# Designing a minibinder against 7,8-dihydroneopterin aldolase

The target is 7,8-dihydroneopterin aldolase, an enzyme of folate biosynthesis, from a bacterium of the Terrabacteria group.

Target sequence: MTQHHDRVRIQGLRLNCIIGLNEWERLVQQEVLIDITLHVDTRKAGESDDVSDTVNYRTVAKKVIEHVTGSRYKLVEALAENIARLSLEEPGAVAVEVSVRKPGAVRNADAVGVDITRRRAS

Starting binder, 91 residues: GVEYDVTITRRRTNGTLLFKIWDDDEDVVGVVVYDSEGNALVISEDPDLKKKIERNFEAFLEKNKEIVDALMDPDNNEIPFVVDDRVITLN

The two are predicted to dock like this:
Amino acid sequence: MTQHHDRVRIQGLRLNCIIGLNEWERLVQQEVLIDITLHVDTRKAGESDDVSDTVNYRTVAKKVIEHVTGSRYKLVEALAENIARLSLEEPGAVAVEVSVRKPGAVRNADAVGVDITRRRAS
Amino acid sequence: GVEYDVTITRRRTNGTLLFKIWDDDEDVVGVVVYDSEGNALVISEDPDLKKKIERNFEAFLEKNKEIVDALMDPDNNEIPFVVDDRVITLN
Repeated sequence: MTQHHDRVRIQGLRLNCIIGLNEWERLVQQEVLIDITLHVDTRKAGESDDVSDTVNYRTVAKKVIEHVTGSRYKLVEALAENIARLSLEEPGAVAVEVSVRKPGAVRNADAVGVDITRRRAS
Repeated sequence: GVEYDVTITRRRTNGTLLFKIWDDDEDVVGVVVYDSEGNALVISEDPDLKKKIERNFEAFLEKNKEIVDALMDPDNNEIPFVVDDRVITLN
């Protein structure tokens, strides 16, 4: 069976949240940079031009924005994992790639972060 | 005075700057949150260091005025989100 893996992207979300282990990080919101790539089949929406056939990236973005801005994770891995979980609630998304970056987290580096890929369970 | 390395992170979502003050062990020993109205909130676990930062931060801002002004400009897309290699002298 050949499966088509088109991608719908939400790129460059800039959100503020509490993130990190250090005492100051528990007190100060930091800006994180988030990219989300949903693996979907977009053929039906492309053929119909019908909004009911599209992957609802607005719903994904709204869920992620709400969750992240209220979050207080210690590890970027945990933040990324939960973004992936929320993204996969979107019907039709078979997988998601999530990137989370913390600018200036290490001296002399532009950012530190994680990239993860998660697939919908069976 | 003692010199500490400073990194400046631009927070585009709310127009604020985050100044991190690093010790010789690559740990952050102080943070300043600087808003668009010019208010500075200093955070440090060391009360003596906190006072020194508060005392010296205006001089640091003046010494670095051009880069701070550029980072605070919401329309400036030519400057990076993170500026390092700055130094604050704490007396």

The site on the target spans a helical patch (E23, W24, L27), strand residues (including R14, N16, E31 and P103), and loops at V28 and Q29 and from G104 to D110.

All structures and outcomes here are computed: a score for the predicted interface, not an experiment, judges each variant. Each is made from the running best, initially the starting binder, and compared with it.

## K20Y and V82N

Problem: Binder K20 lies against target W24 and hydrogen bonds to the backbone of target G104, while binder V82 rests on target P103 and G104. What happens when they become tyrosine and asparagine?

Solution: Predicted binding is reduced, and the starting binder remains the running best. The variant cannot be placed reliably, so its contacts are unknown. Losing either the lysine's hydrogen bond or the valine's nonpolar contact could be responsible.

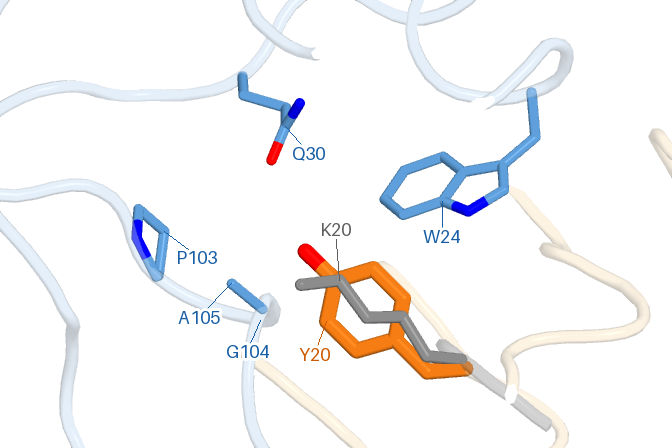
K20Y near target W24 and G104, with the old side chain gray, the new one orange and target residues blue. Dashes in these pictures mark polar contacts in a single prediction; the text follows the consensus of the predictions, so the two can differ.

## N14K

Problem: Binder loop residue N14 only grazes target N16. How does a lysine compare?

Solution: Predicted affinity is higher, and N14K is carried forward. The lysine settles against target N16, probably because its longer side chain covers a surface that asparagine hardly reaches.

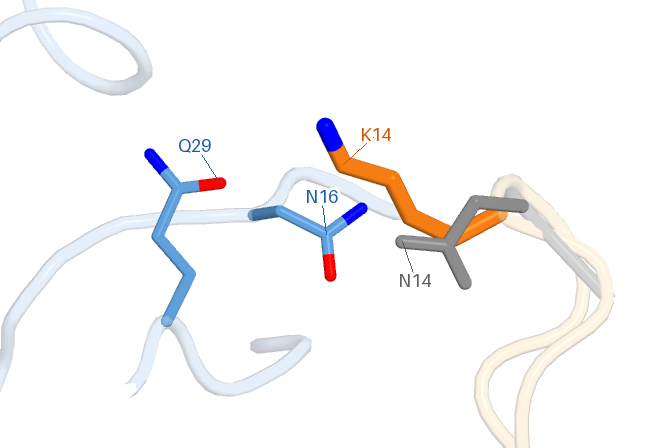
N14K beside target N16 and Q29.

## W22L and V28W

Problem: W22, on the binder's second strand, lies against target V106 and R107, and binder loop residue V28 touches target W24. What follows from leucine at 22 and tryptophan at 28?

Solution: The pair is predicted to destabilize the complex and is set aside. No dependable arrangement emerges. Leucine may cover the target loop less well than a broad ring, or the new tryptophan may crowd target W24.

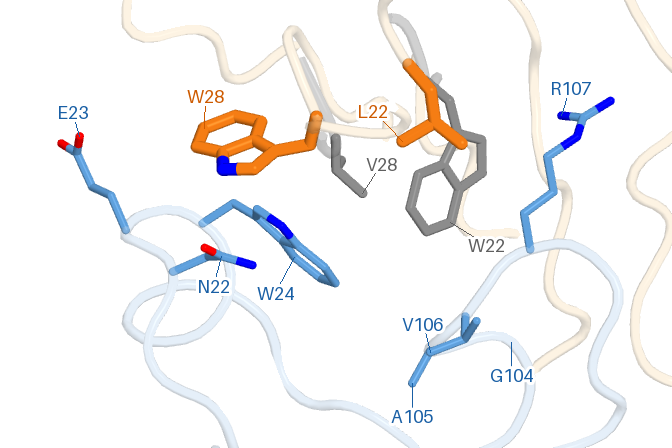
W22L and V28W with target W24, V106 and R107.

## T13I and L18F

Problem: Binder loop residue T13 touches target R14, hydrogen bonds to target N16 and E31, and also bonds to E31 through its backbone. Binder L18, on the second strand, meets target W24. How do isoleucine and phenylalanine fare?

Solution: Predicted binding is greatly reduced, and neither change is kept. The binder's placement is uncertain. Isoleucine lacks threonine's hydrogen-bonding hydroxyl and phenylalanine needs more room than leucine, so either might explain the loss.

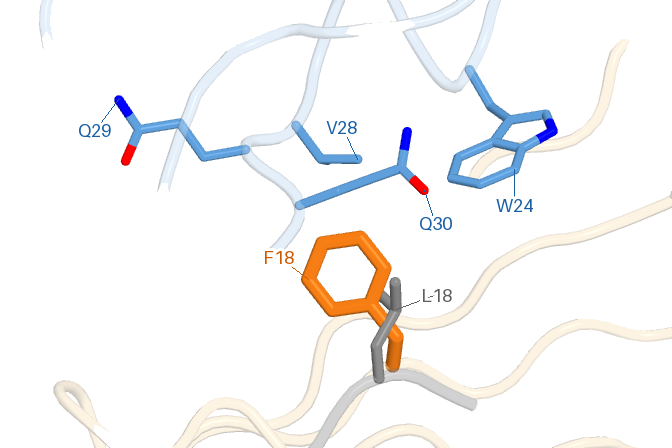
L18F near target W24, V28, Q29 and Q30.

## D85K

Problem: Binder D85 sits in a loop, in faint contact with target N108. What does reversing its charge with lysine do?

Solution: Predicted binding is essentially unchanged, so the running best keeps D85. The lysine finds no lasting partner, and binder D84 loses its hydrogen bond to the backbone of target N108. That bond appears to contribute little.

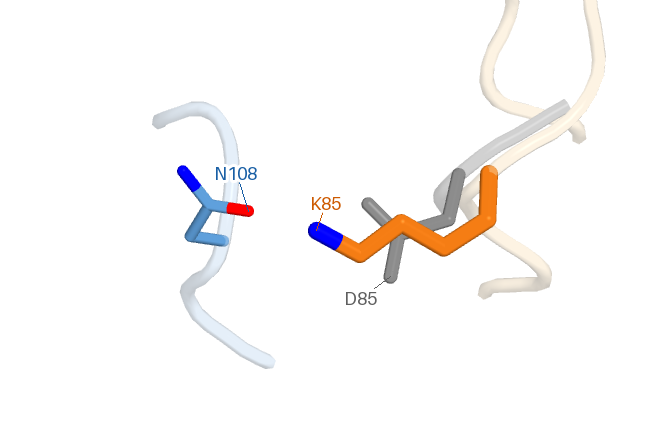
D85K beside target N108.

## W22M and V28F

Problem: Binder W22 covers target V106 and R107, and binder V28 adjoins target W24. What if they become methionine and phenylalanine?

Solution: Predicted affinity is much lower, and the running best stands. The model gives no trustworthy contacts. Like the earlier pair at these positions, this one removes a ring at 22 and adds one at 28. That exchange seems to suit the site poorly, though neither half is tested alone.

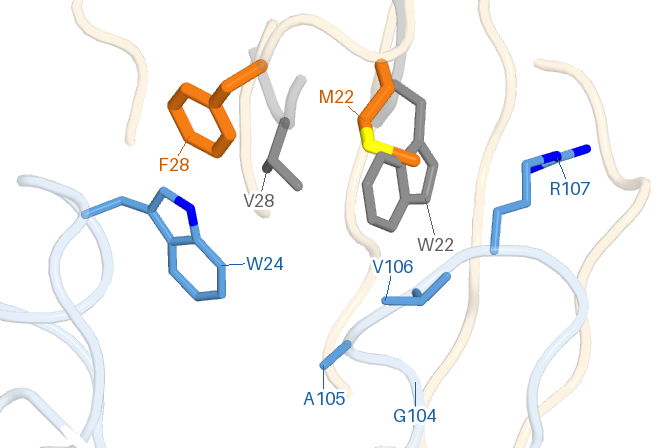
W22M and V28F with target W24, V106 and R107.

## T9Y

Problem: T9, on the binder's first strand, brushes target P103 and G104. What is the effect of tyrosine here?

Solution: The variant is inferior by the score and is dropped. Its position on the target is unresolved, but a plausible reading is that the ring is too large for the space beside target P103.

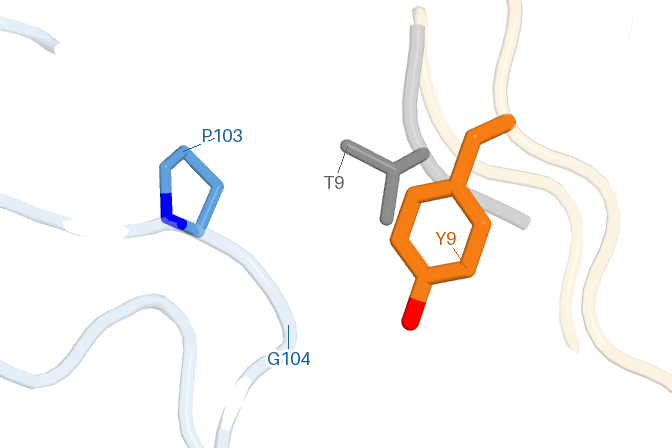
T9Y next to target P103 and G104.

## R11N

Problem: Binder R11, on the first strand, hydrogen bonds to the backbone of target Q29 and leans on target E31. How does the shorter, neutral asparagine do?

Solution: Predicted binding is greatly improved, and R11N joins N14K in the running best. The asparagine still touches target E31 and now hydrogen bonds to target N16. Binder T9 gains contact with target P103, while binder T13 loses its contact with target R14 and its bond to N16. A compact amide may let the strand seat more comfortably than a long arginine does.

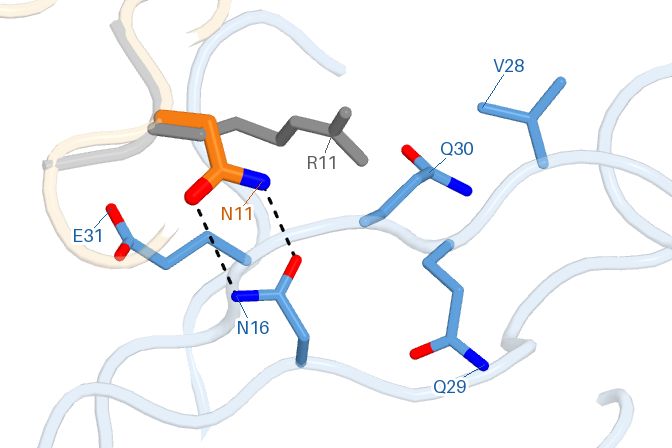
R11N among target N16, Q29 and E31.

## I43V

Problem: I43, on the binder's fourth strand, contacts W24 and L27 of the target helix. What comes of trimming it to valine?

Solution: Predicted affinity is about the same, and I43 stays. Valine keeps target W24 but no longer reaches L27, and binder D84 loses its bond to the backbone of target N108. The contact with L27 seems dispensable.

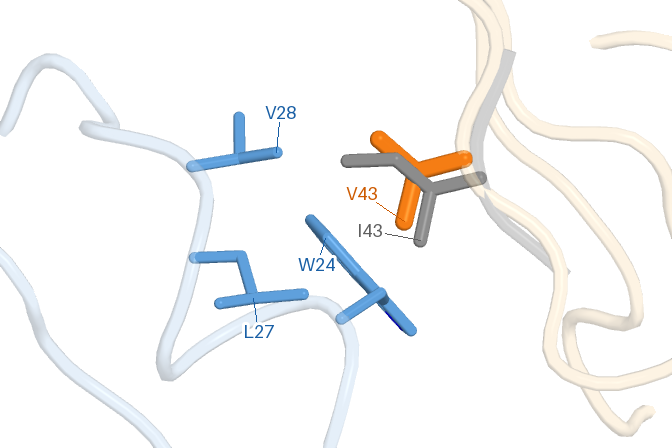
I43V with target W24, L27 and V28.

## K20S

Problem: Binder K20, on the second strand, spans target W24 and the backbone of target G104. How does serine perform in its place?

Solution: This change is predicted to destabilize the complex and is not kept. Serine makes no consistent contact with the target. Lysine's length probably matters, since its carbon chain can lie on the tryptophan ring while its amine reaches a backbone carbonyl.

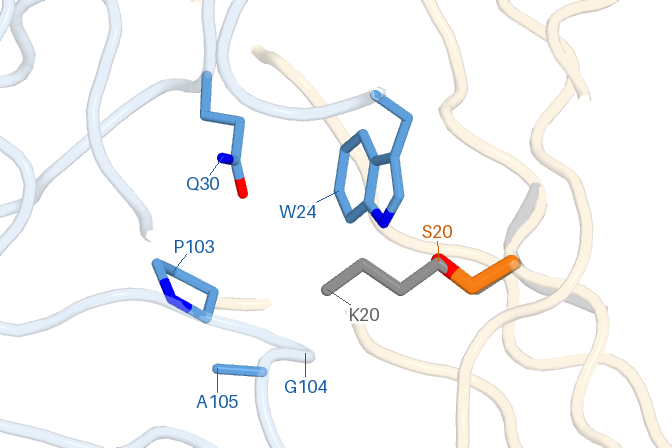
K20S near target W24 and G104.

## T9V and F81D

Problem: In the running best, binder T9 touches target P103, and binder loop residue F81 lies on target L33 and P103. What do valine at 9 and aspartate at 81 bring?

Solution: Together they are predicted to stabilize the complex, and both enter the running best. Valine keeps the contact with target P103, and aspartate forms a salt bridge with target R14. Binder R12 and T13 also close in on R14, and T13 regains its hydrogen bond to target N16. Charge pairing and a nonpolar match to proline could both help, but their shares cannot be separated.

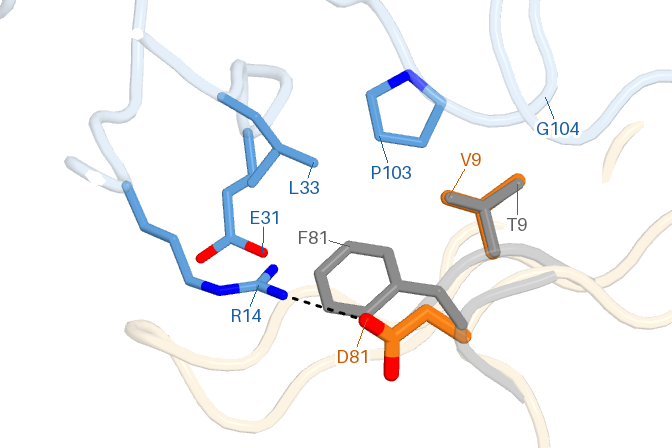
F81D and T9V with target R14, L33 and P103.

## K14Y

Problem: Binder K14 rests against target N16. Does tyrosine at this loop position make a difference?

Solution: The two are about level by the score, so K14 remains. Tyrosine touches target N16 and Q29, while binder T13 loses its contact with target R14 and its bond to N16. The gain and losses may offset each other.

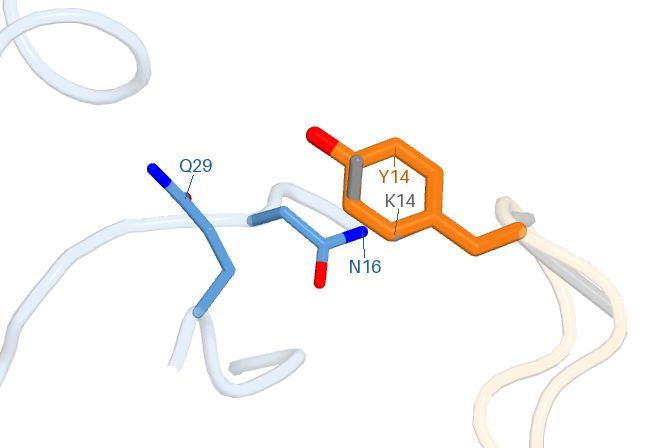
K14Y beside target N16 and Q29.

## V82F

Problem: Binder loop residue V82 sits on target P103 and G104. What happens with the larger phenylalanine?

Solution: Predicted affinity is lower, and valine is retained. The ring touches target G104 and D110 but not P103, and binder W22 loses contact with target V106. The added bulk seems to disturb the fit along this target loop.

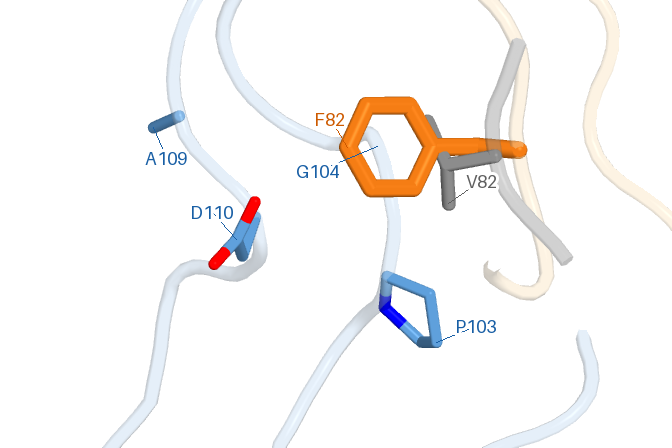
V82F near target P103, G104 and D110.

## D84Q and D85H

Problem: Binder D84 touches target N108 and hydrogen bonds to its backbone, and binder D85 now forms a salt bridge with target R107. How do glutamine and histidine compare with these loop acids?

Solution: Predicted binding hardly moves, and both aspartates stay. Glutamine lies against target R107 and bonds to the backbones of R107 and A109, while histidine bonds to target N108. The backbone of binder D23 also gains a bond to R107. One set of polar contacts apparently substitutes for another.

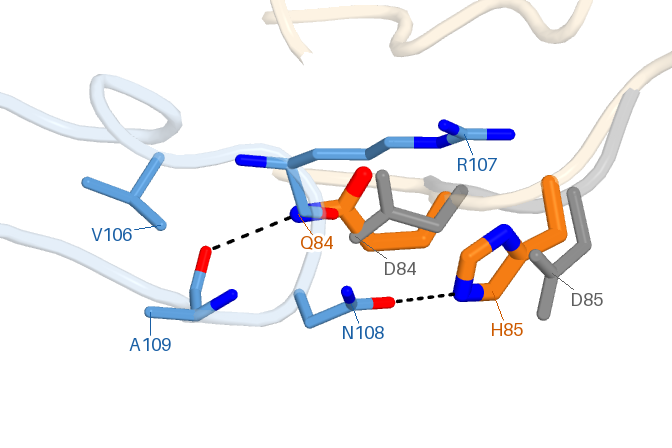
D84Q and D85H with target R107, N108 and A109.

## D81E and V82W

Problem: Binder D81 pairs with target R14, and binder V82 contacts target P103 and G104. What results from enlarging them to glutamate and tryptophan?

Solution: Predicted binding is reduced, leaving the running best as it is. Glutamate keeps the salt bridge and touches target P103, but comes near the like charge of target E31. Tryptophan contacts target P103, G104 and D110. Repulsion or bulk could be the cause, and bulk would agree with V82F.

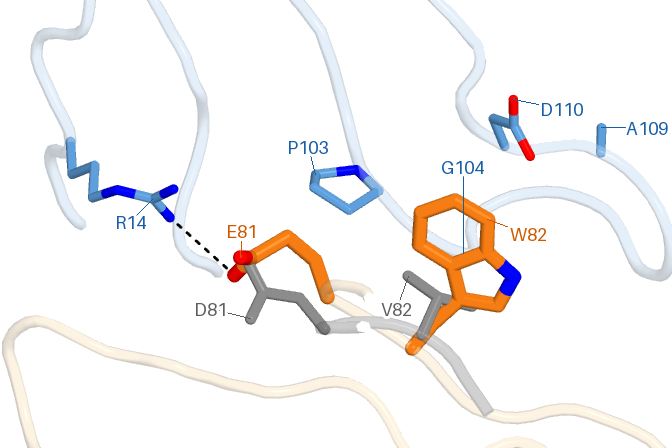
V82W and D81E among target R14, P103, G104 and D110.

## E26N and D84A

Problem: Binder loop residue E26 forms a salt bridge with target R107, and binder D84 touches target N108 and bonds to its backbone. What if they become asparagine and alanine?

Solution: Predicted affinity is similar, and the pair is not adopted. Asparagine touches and hydrogen bonds to target R107, which also gains a bond from the backbone of binder D23. Alanine has no stable partner, and binder V9 leaves target P103. The new bonds may make up for what is lost.

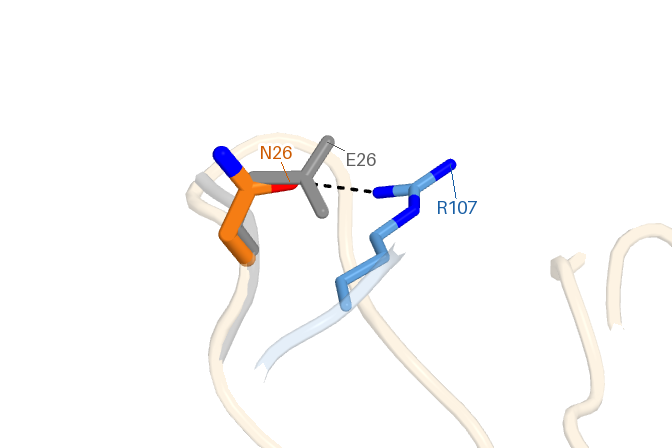
E26N beside target R107.

## K63E

Problem: K63, on the binder's first helix, has no regular contact with the target. What does a switch to glutamate do?

Solution: Predicted binding is effectively unchanged, and K63 stays. Glutamate does not engage the target either, so the position is probably too remote for its charge to matter.

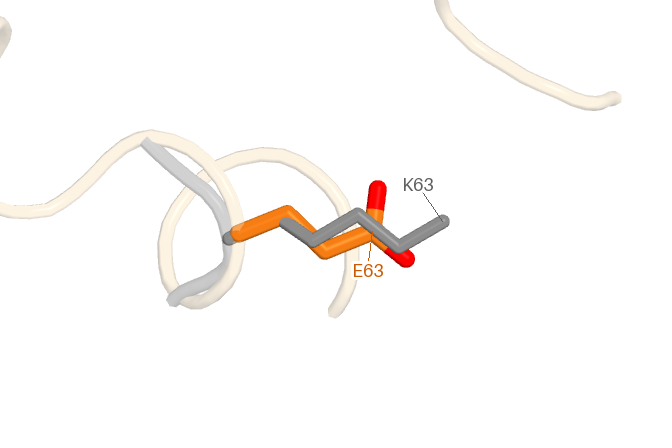
K63E, with no target residue near enough to be drawn.

## V9Y

Problem: Binder V9, on the first strand, lies against target P103. How does tyrosine fare in the present running best?

Solution: The variant is far inferior by the score, and V9 is kept. Tyrosine touches target G104 and bonds to its backbone, and binder D84 gains a salt bridge with target R107. However, binder R12 loses its backbone hydrogen bond to target E31 and parts from target R14, giving up packing along with a like-charge approach. The ring may lever this stretch away from the target, in keeping with T9Y.

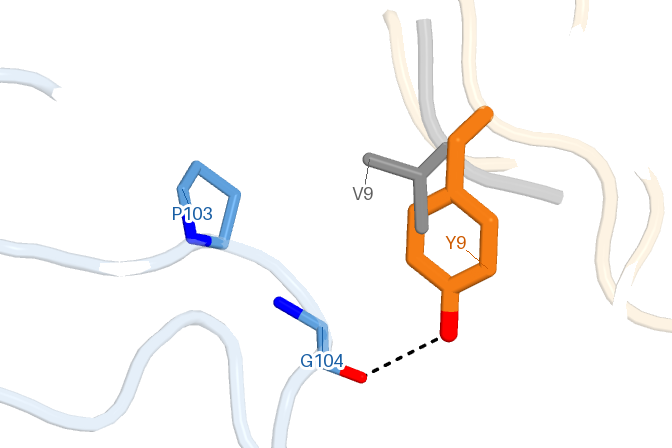
V9Y next to target P103 and G104.

## The design with T9V, R11N, N14K and F81D

The best design overall carries these four changes, and its predicted binding is greatly improved over the start.

Final sequence: GVEYDVTIVRNRTKGTLLFKIWDDDEDVVGVVVYDSEGNALVISEDPDLKKKIERNFEAFLEKNKEIVDALMDPDNNEIPDVVDDRVITLN

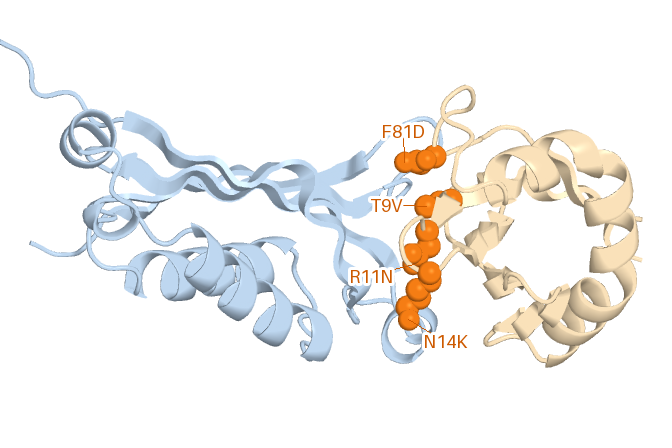
The whole final complex, with the target pale blue, the binder pale orange and side chains that differ from the start as orange spheres.

## What this target wants from a binder

Along target R14, N16 and E31, the predictions favor polar partners. Asparagine at binder position 11 gives the clearest gain from a single change, and a longer side chain at 14, lysine or tyrosine, reaches target N16. Binder R12 and T13 supply hydrogen bonds to target E31. Aspartate at 81, facing target R14, is favored in combination with valine at 9.

Around target W24 and the nearby loop, the predictions favor keeping the long lysine at binder position 20. They also favor tryptophan at 22 and modest aliphatic side chains at 18 and 28, although that evidence comes only from paired changes. Beside target P103 and G104, compact residues such as valine suit binder positions 9 and 82, and large aromatic rings are best avoided.

Binder positions 26, 43, 63, 84 and 85 tolerate the changes tried, with no predicted gain even where new hydrogen bonds form.